# Mutants of a minibinder against a DUF192 protein

The target is a DUF192 domain-containing protein from Mycoplasmopsis arginini.

Target sequence: MNITIGGKNIPGEYLTNPEDIQRGMMGRTSLDGCMVFKMSRGHHSFWMKNCLIPLDIVFVLNGRVTQIHRDCPPPDVHRMNPPRYTGIGDHVIEFEGGTCPDVKVGDKVGIYP

Starting binder: EFDLDKLAKLDYSTISKSDFKEILKQFKEEGATLKYYDPNGETEDEDADIKEVKFNGYTFYFTKSEDDDTVNLFVVEDD

Here is the predicted structure of the unmutated complex.
């Protein structure tokens, strides 16, 4: 699967089942391209629990960016409740921190399963 | 009178906080279903990060923008 965002074509993993979505990037030390989460349309809250690298977290609704959280850090290993990153959308896209293209709210996103 | 079609055309735009407060007041007076969300979930705090308003076949999302004086508006036609 791949996406188009910020004029770039980026290969990725497409996560559709609840177990894969809950696991996400947990325990991973790198991300080549992106990770795309298929979500029910509405409010969602993502967190960095058990994530080992910083992530850019992008919310998408109807093929356009609704919210961007850049450079979300791995949690402090001594913190039980890592911070959450909220938005609205039908998809969420994660990139390795600092690698999301320079985009803003309203920019078009093509999602190709 | 509250013009939903005009508001729906503002999809993916920003509106001033003063306009947002007036719009929200009008939704409350019309009996819209309002929900508020912080990162940890649904809240009763009207200053929450995300406001969801359901009214007459539309869902409106008002979210915090990078500019403290505006909010983002996203509009979905239900069904």
């Amino acid at each position: 699967m791949n996406i188009t965002i910020g004029g770039k074509n980026i290969p990725g993993e497409y996560l559709t089942n609840p177990e894969d979505i809950q696991r996400g990037m947990m325990g991973r030390t790198s991300l080549d391209g992106c990770m795309v989460f298929k979500m029910s349309r509405g409010h969602h809250s993502f967190w960095m629990k058990n994530c080992l690298i910083p992530l850019d977290i992008v919310f998408v609704l109807n093929g356009r960016v609704t919210q961007i959280h850049r450079d979300c850090p791995p949690p402090d290993v001594h913190r039980m409740n890592p911070p959450r990153y909220t938005g609205i959308g039908d998809h969420v896209i994660e990139f390795e921190g600092g690698t999301c293209p320079d985009v803003k709210v309203g920019d078009k996103v093509g999602i190709y399963p | 009178e509250f013009d939903l079609d005009k508001l729906a055309k503002l999809d993916y735009s920003t509106i001033s906080k003063s306009d947002f407060k007036e719009i929200l007041k009008q939704f409350k007076e019309e009996g819209a279903t309002l929900k508020y969300y912080d990162p940890n979930g649904e809240t009763e705090d009207e200053d929450a990060d995300i406001k969801e308003v359901k009214f007459n076949g539309y869902t409106f999302y008002f979210t915090k923008s990078e500019d403290d004086d505006t909010v983002n508006l996203f509009v979905v036609e239900d069904d």

All structures and outcomes here are computational predictions, not assay results.

## The binder's strands and the target's His43 and Arg64

The first mutant combines p.Tyr12Val and p.Tyr37Ser. Binder Tyr12 hydrogen-bonds to the backbone of target Leu61 and Arg64 and packs against Arg64, Thr66 and Gly106, while binder Tyr37 rests on target His43. Following these mutations, predicted binding is reduced. Ser37 still meets His43, but Val12 retains only the packing on Arg64. Losing tyrosine's reach and hydroxyl is a plausible cause.

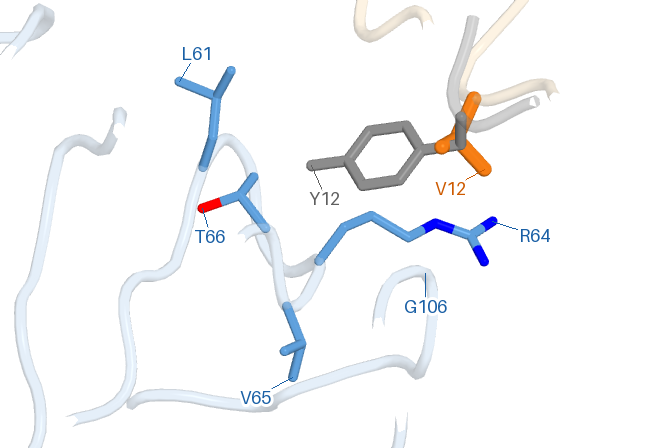
Binder p.Tyr12Val near target Leu61, Arg64, Thr66 and Gly106, with the old side chain gray, the new one orange and target residues blue. Dashes in these pictures mark polar contacts in a single prediction; the text counts only contacts that most of the models share.

The next mutant carries p.Asn40Ser, p.Thr63Phe, p.Lys64Arg and p.Val76Ile. Binder Val76 packs against target Arg41 and Leu61, binder Asn40 and Lys64 graze target Arg84 and Gln67, respectively, and binder Thr63 has no stable contact. In simulations, this variant is predicted to bind far less favorably than the running best. It cannot be placed reliably on the target, so contacts offer no explanation.

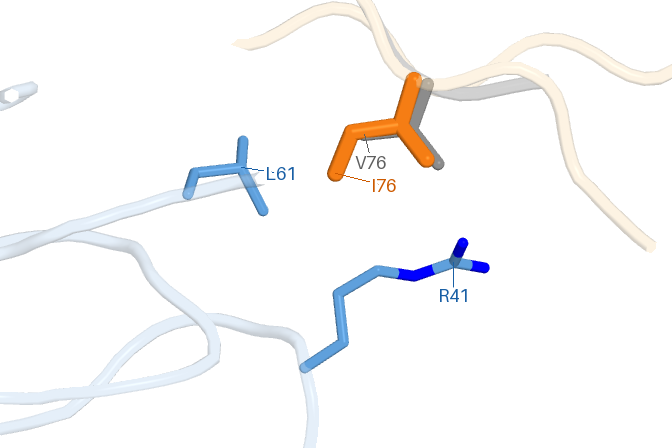
Binder p.Val76Ile beside target Arg41 and Leu61.

Binder p.Tyr12Phe, p.Tyr37Trp, p.Tyr61Ala and p.Thr63Asn revisit three of these positions and add Tyr61, which lies against target Ile88. On a computed pass, the set seems to hurt binding. Phe12 keeps target Arg64 and Gly106 but, lacking a hydroxyl, loses the backbone hydrogen bonds. Binder Trp37 and Ala61 keep their partners, and Asn63 bonds to the backbone of target Thr66. The missing hydroxyl and the smaller side chain at 61 may both contribute.

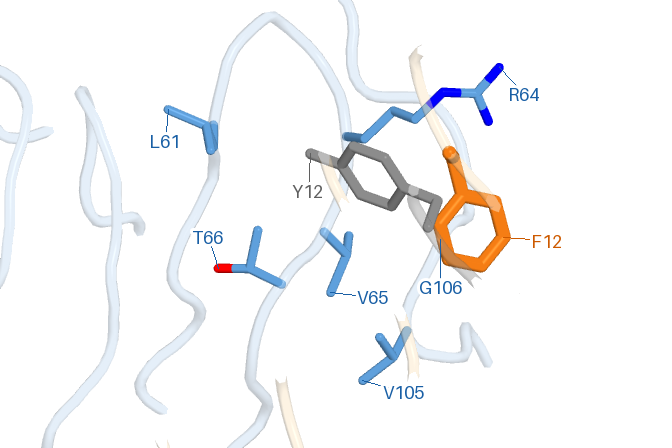
Binder p.Tyr12Phe with target Leu61, Arg64, Thr66 and Gly106.

## The binder's loops and third strand

Mutations p.Asp11Pro and p.Ile50Glu replace a binder loop residue with no lasting contact and a strand residue packed along target Thr86, Gly87 and Ile88. Compared with the running best, this binder shows a gain in predicted affinity, and both mutations are carried forward. Glu50 hydrogen-bonds to target His43, while Pro11 only brushes target Arg64. Binder Tyr12 gives up its backbone hydrogen bonds and target Thr66 but gains Val105, and binder Tyr61 reaches target Arg41. A carboxylate may suit the neighboring histidine, though proline could also help by stiffening the loop.

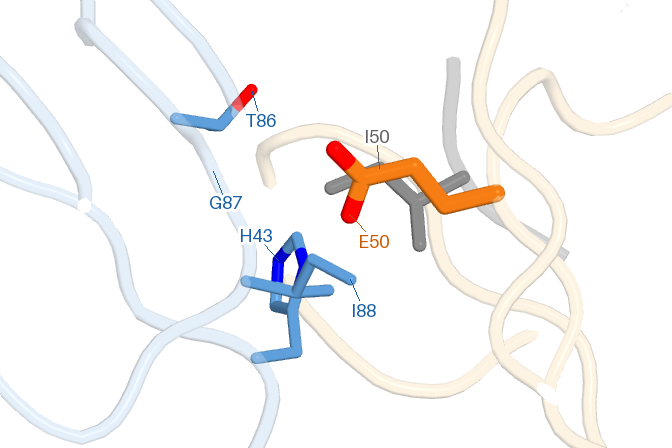
Binder p.Ile50Glu among target His43, Thr86, Gly87 and Ile88.

The following mutant pairs p.Pro39Ala with p.Asn72His. Binder Pro39 packs on target Thr86 and makes a backbone hydrogen bond to Ser45, and binder Asn72 is at the fringe of target Val105. Per the model, the pair probably leaves recognition intact, and it is not adopted. Ala39 keeps the bond, which needs no particular side chain. Its lost packing may be offset by His72 settling against Val105.

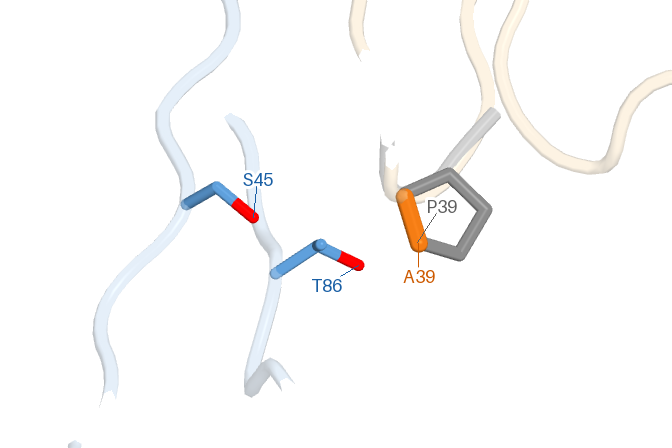
Binder p.Pro39Ala near target Ser45 and Thr86.

## The binder's fifth strand and its surroundings

Binder p.Phe74Asn and p.Asp78Ala remove a ring packed against target Thr66, Ile88 and Val105 and a salt bridge to target Arg41. Following these mutations, modelled binding is sharply reduced. Asn74 touches target Leu61 instead, and Ala78 scarcely reaches Arg41, although binder Asp79 takes up a salt bridge there. An amide may fit this largely nonpolar patch poorly, and the substitute ion pair may not match the original.

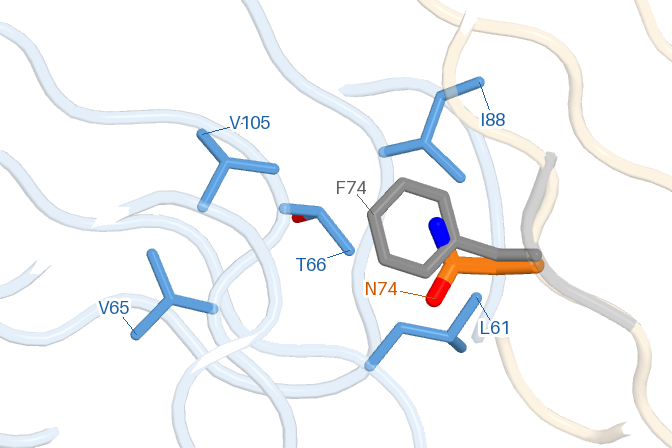
Binder p.Phe74Asn with target Leu61, Thr66, Ile88 and Val105.

Another mutant combines p.Pro11Leu, p.Lys54Glu, p.Phe74Met and p.Glu77Arg. Besides the packing of binder Phe74, these alter Pro11 at the edge of target Arg64, and Lys54 and Glu77 near target Arg41, where the lysine faces a like charge. In simulations, the variant is expected to bind much less favorably than the running best. No dependable arrangement of the complex emerges, and the cause remains unassigned.

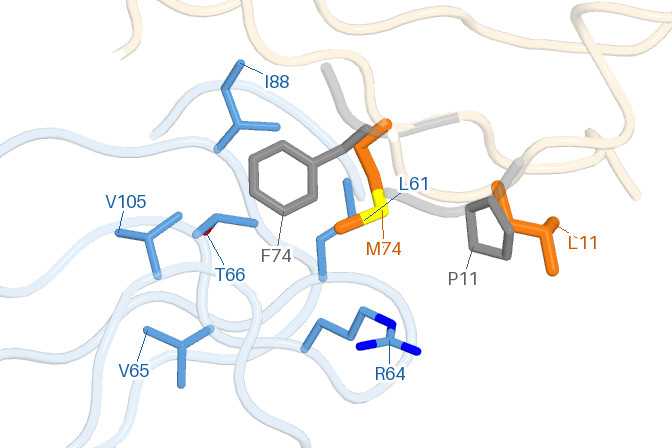
Binder p.Phe74Met and p.Pro11Leu with target Arg64, Thr66, Ile88 and Val105.

## The target's His43, Arg41 and nearby strands

Mutations p.Tyr12Leu and p.Glu50Gln alter the binder tyrosine lying on target Arg64, Val105 and Gly106 and the glutamate bonded to target His43. A computed look suggests that they hurt binding. Leu12 retains only Gly106, whereas Gln50 hydrogen-bonds to both His43 and target Thr86. The added bond apparently cannot make up for reduced packing at binder position 12, the lost charge at 50, or both.

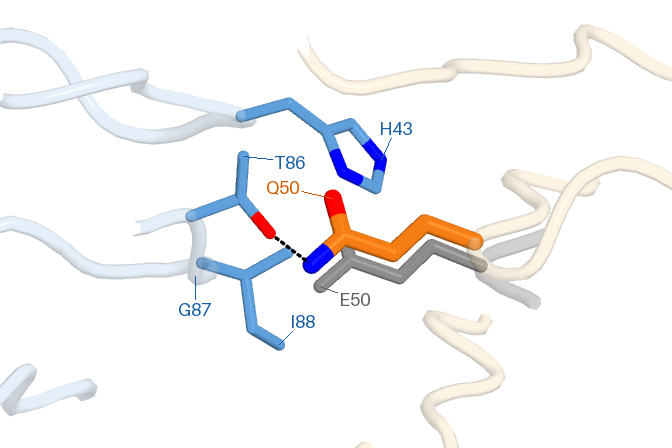
Binder p.Glu50Gln beside target His43 and Thr86.

The next set is p.Thr43Ser, p.Glu50Val, p.Thr63Ser and p.Phe74Ile. Binder Thr43 has no consistent partner, Glu50 bonds to target His43, Thr63 now packs on target Ile88, and Phe74 covers target Thr66, Ile88 and Val105. Relative to the running best, this binder shows a large loss of predicted affinity. Its position on the target is uncertain. Valine cannot supply the side-chain bond to His43, but that is only one possible cause.

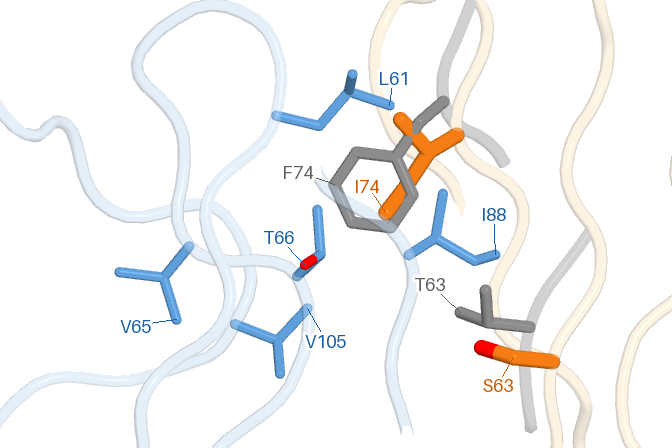
Binder p.Phe74Ile and p.Thr63Ser near target Thr66, Ile88 and Val105.

Mutations p.Tyr12Trp, p.Asn40Leu, p.Val76Ile and p.Asp78His come next. Binder Tyr12 rests on target Arg64, Val105 and Gly106, and binder Asn40 skims target Arg84. Binder Val76 packs on target Arg41 and Leu61, and binder Asp78 pairs with that arginine. Per the model, the set probably impairs recognition. Trp12 holds only Gly106 and His78 loses the salt bridge, while Leu40 stays marginal and Ile76 adds target Asn62. The losses at 12 and 78 seem the likelier causes.

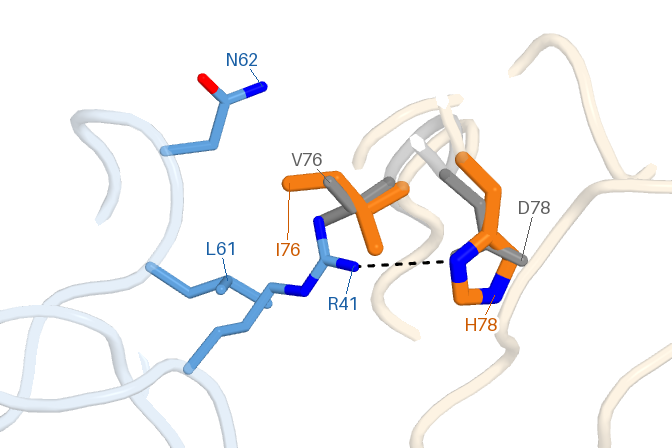
Binder p.Val76Ile and p.Asp78His with target Arg41, Leu61 and Asn62.

Binder p.Glu50Thr and p.Phe74Ala shorten both the partner of target His43 and the side chain spanning target Thr66, Ile88 and Val105. Following these mutations, computed binding is greatly reduced. The complex has no trustworthy geometry. Threonine may be too short to reach His43 and alanine offers little packing surface, but neither idea can be checked.

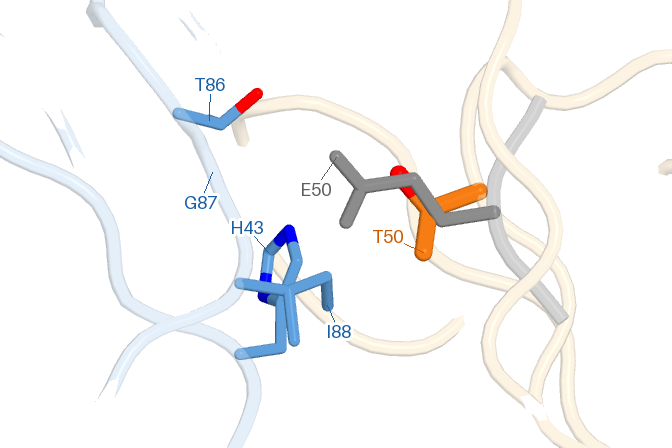
Binder p.Glu50Thr with target His43, Thr86, Gly87 and Ile88.

Mutations p.Pro39Thr and p.Asn72Met return to the binder proline that meets target Ser45 and Thr86 and the asparagine bordering target Val105. In simulations, this variant is predicted to bind far less favorably than the running best. Met72 packs on Val105, but Thr39 only skims target Ser45, Arg84 and Thr86. Binder Tyr12 loses Val105, and binder Thr63 loses target Ile88. The interface may have shifted, though these changes do not clearly explain so large a drop.

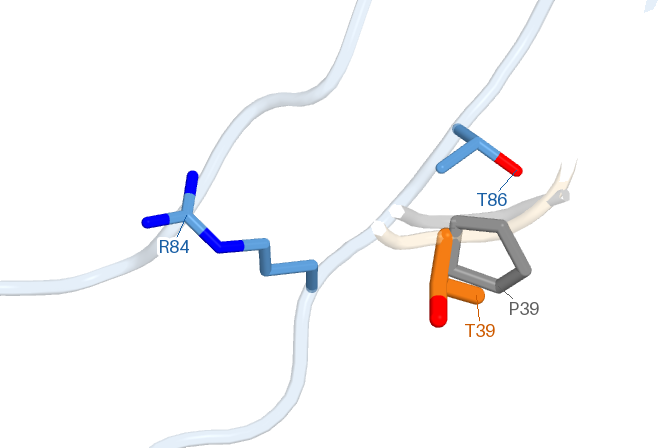
Binder p.Pro39Thr near target Arg84 and Thr86.

Binder p.Tyr12Gln and p.Asp78Leu replace the ring on target Arg64, Val105 and Gly106 and the acid paired with target Arg41. On a computed pass, they seem to hurt binding considerably. Gln12 and Leu78 make only glancing contacts, and binder Tyr61 also leaves Arg41. Weakening two separate parts of the interface together probably accounts for the result.

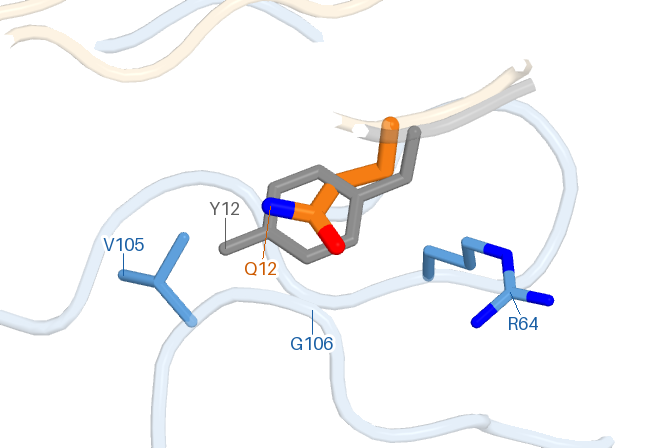
Binder p.Tyr12Gln with target Arg64, Val105 and Gly106.

## The binder's fourth strand and its neighbors

Mutations p.Thr63Tyr and p.Val76Leu enlarge binder residues that lie against target Ile88 and against target Arg41 and Leu61, respectively. Compared with the running best, the binder shows a steep loss of predicted affinity. Tyr63 spreads over target Thr66, Gly87 and Ile88 and bonds to the Ile88 backbone, while Leu76 adds target Asn62. These gains do not explain the outcome. Binder Tyr61 loses target Arg41, which may mean that the extra bulk displaces a useful contact.

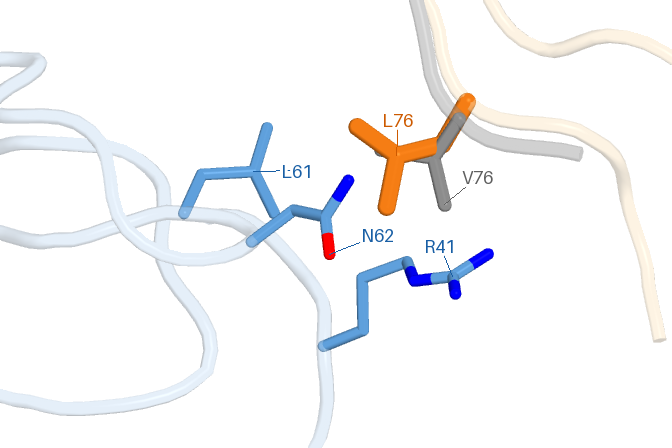
Binder p.Val76Leu beside target Arg41, Leu61 and Asn62.

The next mutant carries p.Tyr61Ala and p.Asp78Ser. Binder Tyr61 hydrogen-bonds to target Arg41 and packs on Arg41, Leu61 and Ile88, and binder Asp78 forms its salt bridge with the same arginine. Per the model, the pair probably impairs recognition severely. Ala61 retains only Ile88, and Ser78 has no lasting partner. Depriving Arg41 of both polar interactions is a likely reason.

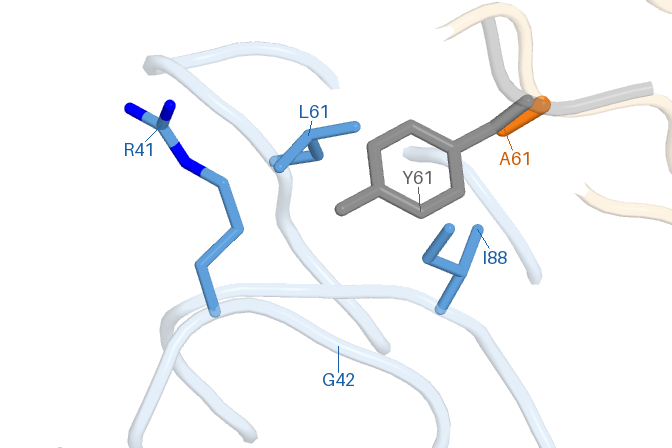
Binder p.Tyr61Ala with target Arg41, Leu61 and Ile88.

Mutations p.Phe62Lys and p.Phe74Thr replace two binder phenylalanines, the first without a stable target contact and the second packed on target Thr66, Ile88 and Val105. Following these mutations, predicted binding is enhanced, and this mutant becomes the running best. Thr74 packs on target Leu61, and Lys62 brushes target Ile88. Binder Glu50 gains target Gly87 and Ile88, and binder Thr63 gains target Thr66. Meanwhile, binder Tyr12 loses target Val105 and Gly106, and binder Pro39 loses its bond to target Ser45. The binder appears to reseat itself, so the ring at 74 is dispensable in this combination, though neither mutation can be credited alone.

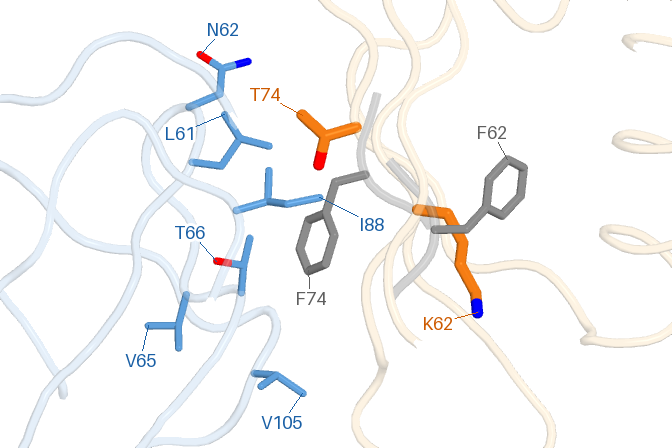
Binder p.Phe74Thr and p.Phe62Lys with target Leu61, Thr66, Ile88 and Val105.

Mutations p.Tyr37Trp, p.Pro39Glu, p.Phe60Tyr and p.Glu66Ala are applied to this design. Binder Tyr37 rests on target His43, Pro39 now just grazes target Arg84 and Thr86, Phe60 has no steady partner, and Glu66 packs against and forms a salt bridge with target Lys104. In simulations, the variant is predicted to bind more favorably than the running best, and all four mutations are kept. Trp37 spans His43 and target Ile88, Ala66 still packs on Lys104 without the salt bridge, and Glu39 and Tyr60 make no lasting contact. The broader indole ring may be responsible, although Trp37 also appears in an earlier, lower-ranked mutant.

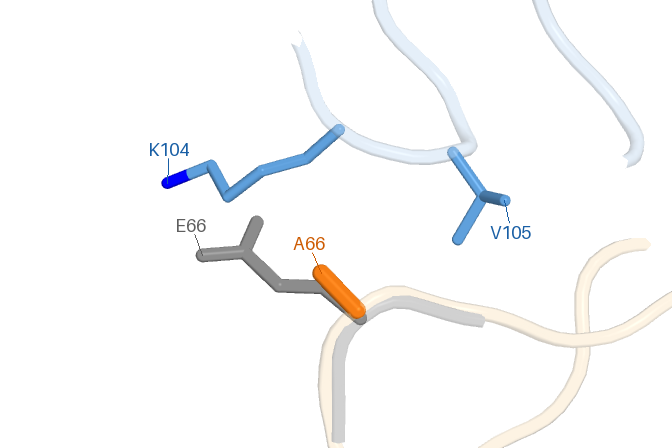
Binder p.Glu66Ala near target Lys104 and Val105.

## The interface as a whole

The best design overall carries p.Asp11Pro, p.Tyr37Trp, p.Pro39Glu, p.Ile50Glu, p.Phe60Tyr, p.Phe62Lys, p.Glu66Ala and p.Phe74Thr. It is predicted to bind far better than the starting binder, with a confidently modelled interface.

Final binder: EFDLDKLAKLPYSTISKSDFKEILKQFKEEGATLKYWDENGETEDEDADEKEVKFNGYTYYKTKSADDDTVNLTVVEDD

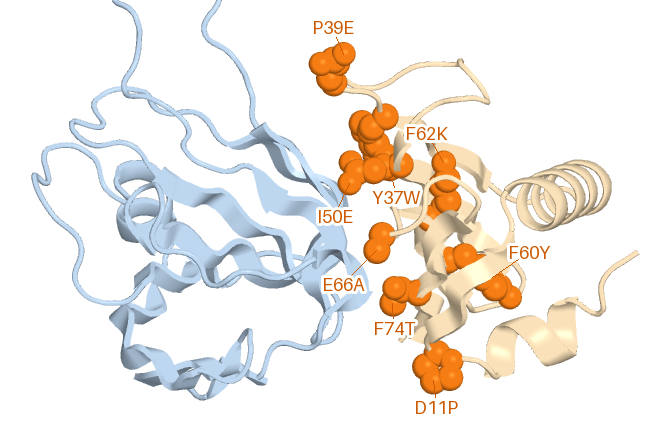
The final complex, with the target pale blue, the binder pale orange and side chains that differ from the start as orange spheres.

Because every mutant changes several residues, the preferences at single positions are inferences. The predictions favor a binder whose strands gather around target Ile88. An aromatic residue at binder position 37, finally tryptophan, covers target His43 and Ile88. Glutamate at 50 lies along target Gly87 and Ile88, ending with a hydrogen bond to the Ile88 backbone, and threonine at 63 fits against target Thr66 and Ile88. Tyrosine at 61 links Ile88 to target Leu61 and Arg41, with its hydroxyl suited to bonding the arginine. Compact Thr74 and Val76 of the binder meet Leu61 and Arg41, respectively, while binder Tyr12 rests on target Arg64 and alanine suffices at 66 against target Lys104.

The predictions disfavor replacing binder Tyr12, Glu50 or Thr63, truncating Tyr61 and enlarging Val76. Every mutant lacking binder Asp78 also fares worse, although its salt bridge to target Arg41 is not among the final design's main contacts. Position 74 calls for caution: threonine alongside Lys62 is favored, whereas mutants with asparagine, methionine, isoleucine or alanine there all rank far lower. Added bulk and added contacts do not by themselves improve predicted binding to this target.